The target is a spore coat protein from Bacillaceae.

Target sequence: MSNARRESSSIVVDIVREIANAQRDISSECCATSAEQSINDLLGNFGGSAGFDTVPICLYNDLGGIFRGYGVAPGATPGTLGPVAASYYFRVKAVYDDDAAVLELLRSPADITLIPDGIDDQIVTGLAATGLCFTVDLTKFAHITTLPAISAFLTGTTGTTV

Starting minibinder: DSVEVEFSKDYEVEIEIDKENRKVVITVELEGDGEVELELQQDEDGLKYEIKLFIGDDSDEVYEILEEMKDASLKILEWIANN

Structure prediction before any mutation:
Amino acid sequence: MSNARRESSSIVVDIVREIANAQRDISSECCATSAEQSINDLLGNFGGSAGFDTVPICLYNDLGGIFRGYGVAPGATPGTLGPVAASYYFRVKAVYDDDAAVLELLRSPADITLIPDGIDDQIVTGLAATGLCFTVDLTKFAHITTLPAISAFLTGTTGTTV
Amino acid sequence: DSVEVEFSKDYEVEIEIDKENRKVVITVELEGDGEVELELQQDEDGLKYEIKLFIGDDSDEVYEILEEMKDASLKILEWIANN
């Protein structure tokens, strides 16, 4: 007998997948053609300065602890890596295999603390896409918080953080 | 010729080396049933990485072990380039 009444993790997976479907991956089309970039700017669909492109999320494990995600910054010298950086705020890039997600760290460019020691230690104004990604098993989380949509790829900042 | 890597604790570590693709995958089991995987690959565009987090409740140690895994992966990639 199968038991259909199960896991709160299916709620997190469903919400993350919905967010992924609502968001668009503008980075795959950046610089492809100038015509495509102009069309995207007019429509506001792919991170143009006029539109929101990202729903920031926070994830919580089944013990109520907030999850801190990680990425590795590039090094100053070719062939090297920079420090590990962390964030409590993520942009969903992809969902695959029904329950895995690629998440991108969101960080304020003004935040010089690489490893915040608690969500209240992190600067949240001006959260931007960092390009620092990791993969996570969504079934490990019991709760998700979504924040108001933002423009994580603001042209004034070029969207690069390290 | 061989390469040695060290970790600050007695973790269960698995290392997979793909010399043809200049790729290293290190997997470390954390004490709280969590697991961290770091993939590092050298290609023509530079170093690329992928992190997979299968986290239990040991989040405070994850950044420290990631730094160790990063250092180990770089050492192995350098070994691949020289051999």

All structures here are predictions, and every outcome is computed from their interfaces rather than measured.

The first variant, K52R, ranks about the same as the starting design. On binder strand 4, Lys52 rests against target Thr135, while arginine keeps the charge but only grazes that residue. Close packing here seems to matter little. The start remains the reference, meaning the best design so far, on which each variant is built.

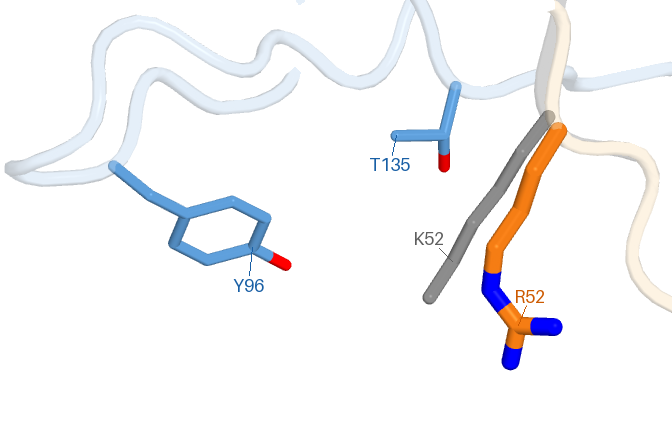
K52R near target Tyr96 and Thr135, with the old side chain gray, the new one orange and target residues blue. Dashes in these pictures mark polar contacts in a single prediction; the text follows the consensus of the predictions, so the two can differ.

Combining I51N, F54Q, V62I and E67I makes predicted affinity fall sharply. In the reference, Ile51 on strand 4 lies against target Gly71 and Phe134, and Phe54 brushes Asp137. On helix 1, Val62 meets target Tyr70 and Glu67 hydrogen-bonds to the Val84 backbone. The variant has no reliable pose. Placing polar asparagine beside an aromatic ring may be costly, but the four effects cannot be separated.

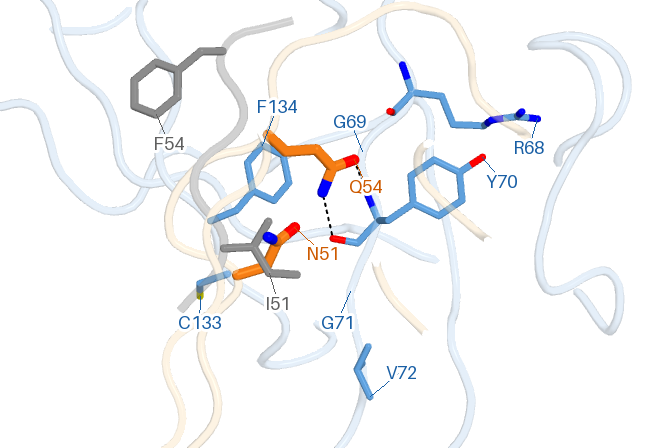
I51N and F54Q, with target Tyr70, Gly71 and Phe134.

I55G alone ranks far worse. Ile55, in the loop after strand 4, leans on target Phe67, and with glycine there the binder cannot be placed with confidence. Glycine removes the hydrophobic side chain and loosens the backbone, and either could account for the loss.

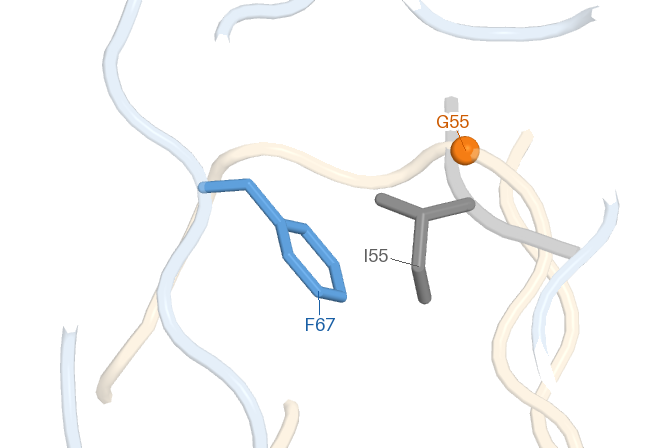
I55G beside target Phe67.

With L40S, D60V, Y63R and L66V, the modelled interface deteriorates badly. Originally, Leu40 on strand 3 touches target Leu81, while helix residues Tyr63 and Leu66 share target Tyr70 and reach Ile115 and Val84, respectively. Binder Asp60 only skims target Arg68. No dependable pose emerges, plausibly because three packing side chains become smaller or more polar at once.

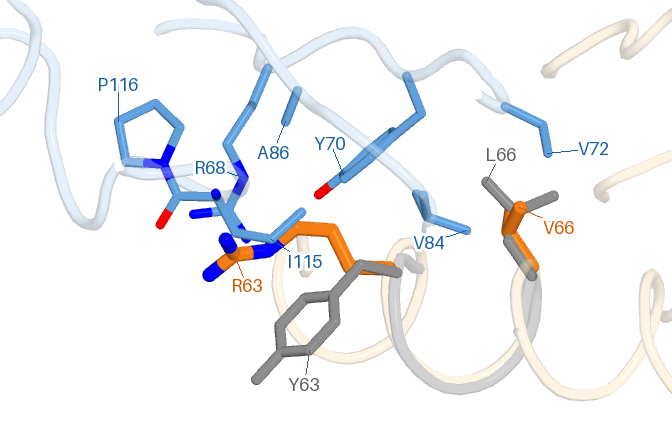
Y63R and L66V, with target Tyr70, Val84 and Ile115.

The set K52R, L53V, I55K and L74E ranks far lower, leaving the binding mode unresolved. K52R is neutral alone, so suspicion falls on the others. They shorten Leu53, which sits against target Phe134, and put charges where Ile55 meets target Phe67 and Leu74 meets target Leu81. Such nonpolar partners offer little compensation for burying a charge.

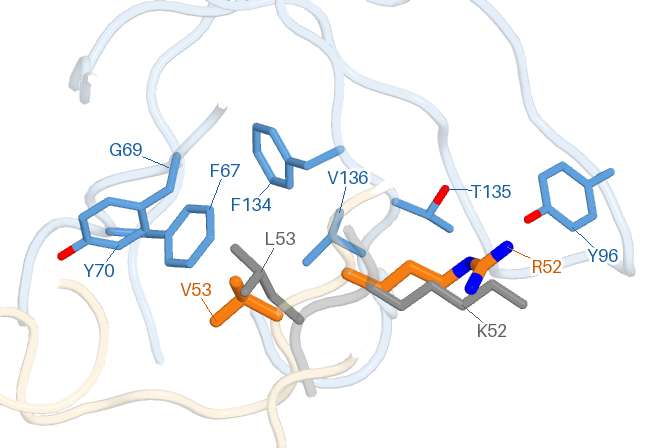
L53V and K52R, with target Phe67, Phe134 and Thr135.

L66T makes the modelled interaction much weaker. Leu66 extends from helix 1 to target Tyr70 and Val84, and the threonine variant yields no trustworthy complex. Threonine is shorter, more polar and less suited to a helix, so both packing and helix stability may suffer.

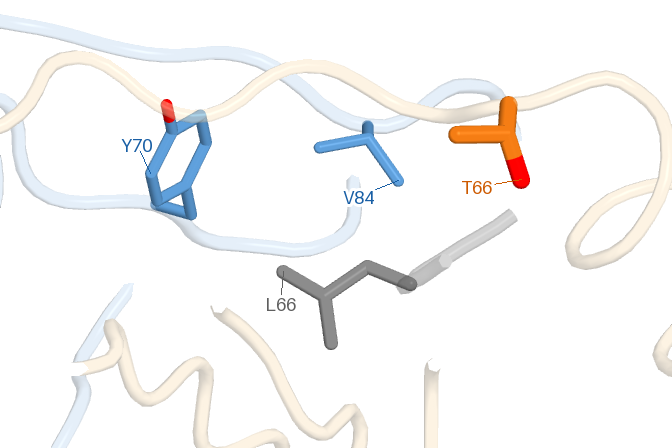
L66T beside target Tyr70 and Val84.

Predicted affinity drops steeply with K70W. Lys70, further along the helix, both lies against target Leu81 and hydrogen-bonds to the Gly82 backbone. The variant's placement is too uncertain to read contacts from, but a rigid indole probably cannot copy that combination of a slender chain and a polar tip.

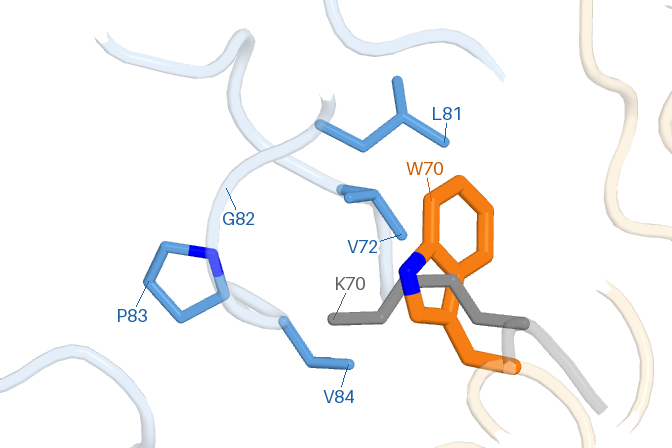
K70W, with target Leu81, Gly82 and Val84.

D58S ranks far better and becomes the reference. Asp58, in the loop before helix 1, has no consistent target contact, whereas Ser58 nestles against target Phe67 and Arg68 and hydrogen-bonds to the Arg68 backbone. Nearby, binder Leu53 gains contact with target Tyr70, and Phe54 with Thr135 and Val136, although Lys52 leaves Thr135. A small, neutral hydroxyl seems to let the loop settle closer than a carboxylate does.

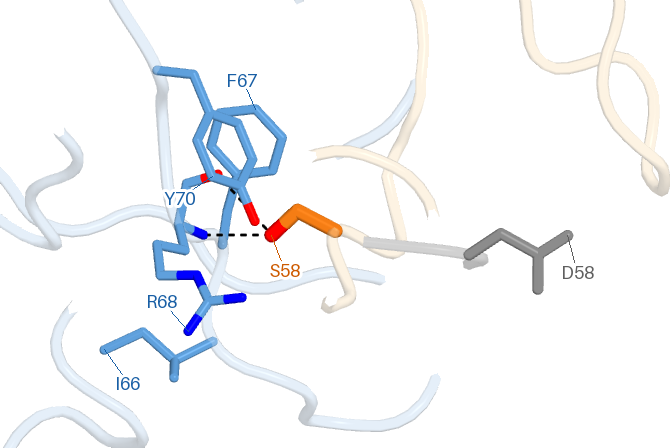
D58S, with target Phe67, Arg68 and Tyr70.

Adding F54W improves the modelled interface, and the mutation is carried forward. Both rings project from strand 4 onto target Thr135, Val136 and Asp137, so the larger indole may simply cover that surface better. Contacts also shift elsewhere: binder Leu47 trades packing against target Gly79 and Thr80 for a backbone hydrogen bond with Gly79, Lys52 returns to target Thr135, and Leu53 loses target Tyr70.

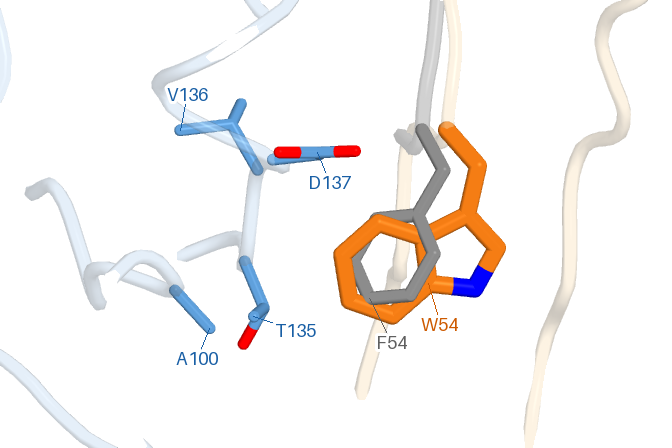
F54W, with target Ala100, Thr135, Val136 and Asp137.

When L38F, Y49P, G56A and Y63L arrive together, predicted affinity rises, and all four enter the reference. Phe38 on strand 3 reaches target Val72, where leucine had no steady contact. Pro49 on strand 4 gives up tyrosine's hydrogen bond to the Val72 backbone but sits against target Val72 and Leu81. In the loop, Ala56 keeps a backbone hydrogen bond to target Asn61 and adds contact with Lys140 and Phe141. Leu63 retains tyrosine's target partners, Tyr70, Val84 and Ile115. Extra nonpolar contact is a plausible cause, though no single mutation can take the credit.

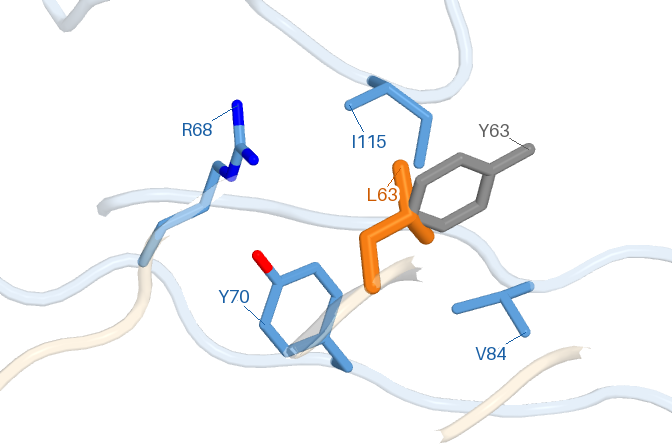
Y63L, with target Tyr70, Val84 and Ile115.

S58Y ranks lower than this new reference. Tyrosine touches target Ile66 but forfeits serine's packing with Phe67 and Arg68 and its hydrogen bonds to Arg68 and Tyr70. Neighbouring binder Ser59 also loses its backbone bond to Tyr70. The ring is probably too large for the closely fitted loop, and serine stays.

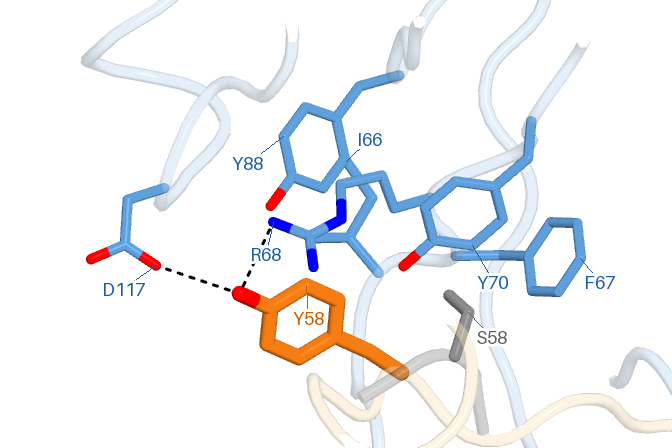
S58Y, with target Ile66, Phe67, Arg68 and Tyr70.

A56L leaves predicted affinity essentially unchanged. Leucine preserves the loop's backbone bond to target Asn61 and its contact with Lys140, but no longer meets Phe141. The extra bulk brings no evident benefit, so Ala56 is kept.

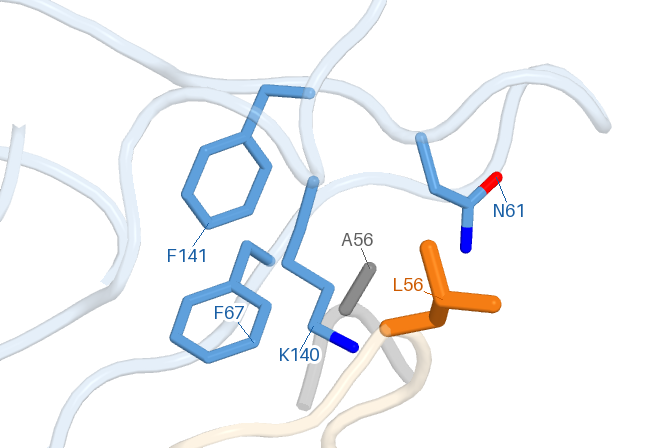
A56L, with target Asn61, Lys140 and Phe141.

The ranking also holds steady with E67V, which is not adopted. Helix residue Glu67 rests on target Val84, which valine scarcely reaches. Its earlier hydrogen bond to the Val84 backbone is already absent from the reference, which may explain why it is so easily replaced.

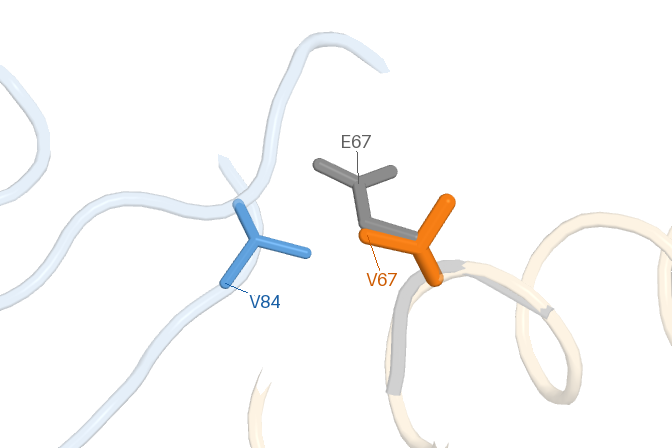
E67V beside target Val84.

L66E weakens the modelled interaction greatly. Binder Leu66 sits against target Tyr70 in the reference, and glutamate leaves no convincing bound arrangement. Together with L66T, this suggests that the position needs a hydrophobic side chain, since both a neutral polar residue and a charged one fare badly.

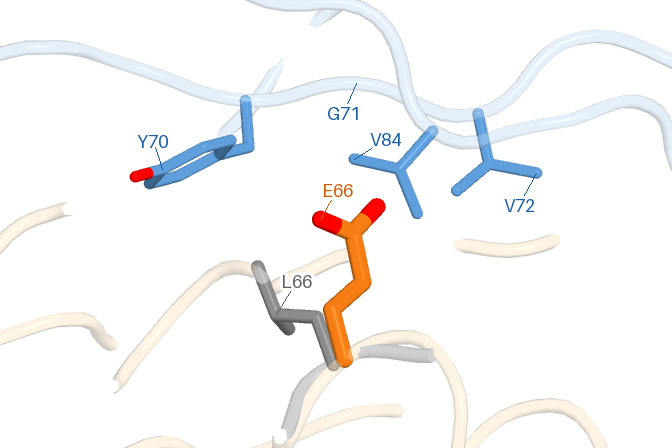
L66E, with target Tyr70, Val72 and Val84.

The variant carrying L40Y, K52R, L53F and E67D ranks far worse. Tyr40 and Arg52 keep their respective target partners, Leu81 and Thr135, and Phe53 even adds contact with target Tyr70 and a backbone bond with Asp137. Against that, Asp67 hardly reaches target Val84, binder Leu47 loses Gly79 and Thr80, and binder Ile51 loses Tyr70. The larger rings may disturb their neighbours, but the contacts do not fully explain so large a drop.

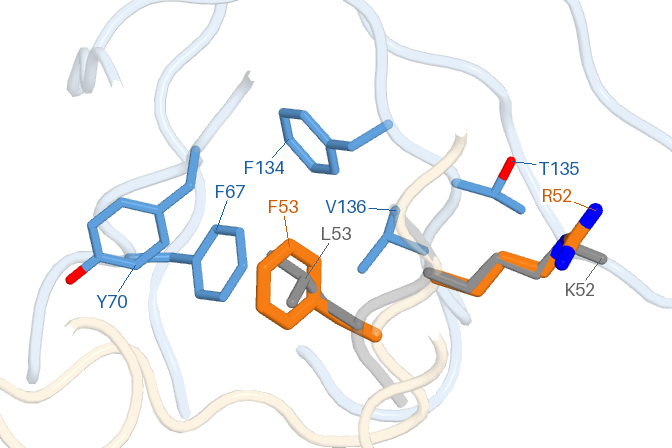
L53F and K52R, with target Phe67, Tyr70, Phe134 and Thr135.

With F38Y, L53W, W54H and A56V, the modelled interface deteriorates severely. The binder shifts, and Trp53 lacks leucine's packing against target Phe67 and Phe134 and its backbone pairing with Thr135. His54 holds none of tryptophan's contacts, and Tyr38 only brushes target Val72 and Leu81. Val56 still meets target Lys140 and Phe141 but loses the Asn61 bond. Crowding at position 53 could be prying the strand away, although that mutation is not tested alone.

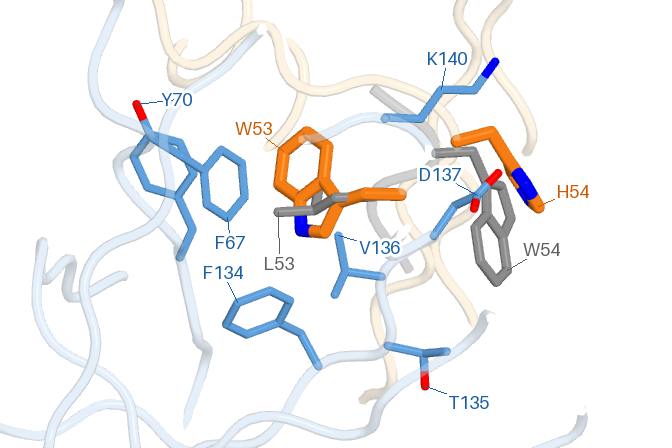
L53W and W54H, with target Phe67, Phe134, Thr135 and Asp137.

D60E ranks level with the reference and is not kept. Near the start of helix 1, either acid forms a salt bridge with target Arg68 while lying close to the negatively charged Asp117. Lengthening the side chain apparently leaves that balance of attraction and repulsion intact.

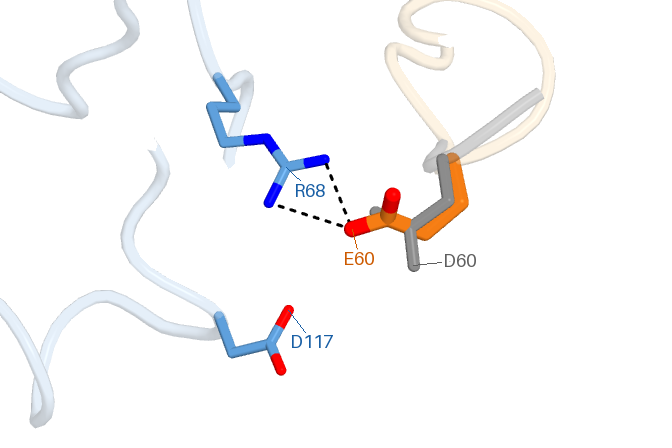
D60E, with target Arg68 and Asp117.

F38Y, I51W, L53A and A56E together send predicted affinity far down, with no credible pose. In the reference, Ile51 and Leu53 pair their backbones with target Thr135 and share Phe134, so enlarging one while truncating the other probably spoils the fit. The variant also adds a hydroxyl near target Val72 and a charge near target Lys140 and Phe141, and either may contribute.

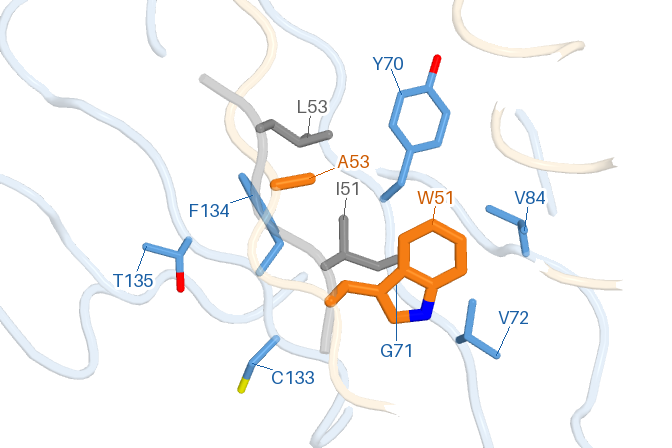
I51W and L53A, with target Tyr70, Gly71, Phe134 and Thr135.

The best design overall carries L38F, Y49P, F54W, G56A, D58S and Y63L. It ranks far above the start, and its interface is predicted with confidence.

Final sequence: DSVEVEFSKDYEVEIEIDKENRKVVITVELEGDGEVEFELQQDEDGLKPEIKLWIADSSDEVLEILEEMKDASLKILEWIANN

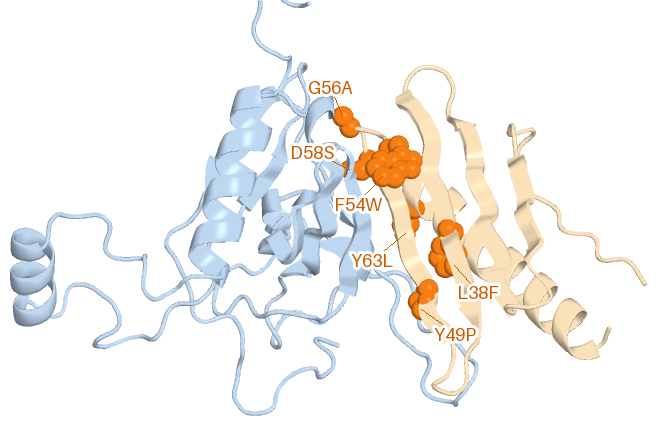
The final complex, with the target pale blue, the binder pale orange and side chains that differ from the start as orange spheres.

Against this target, the predictions favor a binder strand that pairs with the target's Thr135 backbone, with medium-sized aliphatic residues at 51 and 53 against Phe134 and a broad aromatic, preferably tryptophan, at 54. In the following loop, they favor a small hydrogen-bonding serine at 58 beside target Phe67 and Arg68, the clearest single gain. Isoleucine is worth keeping at 55, and either alanine or leucine suits 56.

On the binder helix, the models favor hydrophobic residues at 62, 63 and especially 66 around target Tyr70, with lysine at 70 reaching the target's Gly82 backbone. Binder Phe38, Leu40, Leu47, Pro49 and Leu74 supply a nonpolar cover for target Val72 and Leu81. There is room for either lysine or arginine at binder position 52, either acid at 60, and glutamate or valine at 67.

The changes to avoid, by these predictions, are glycine at 55, aspartate or tyrosine at 58, polar residues at 66 and tryptophan at 70. Changing the size or polarity of 51 and 53 also looks risky, though that evidence comes only from combined mutations.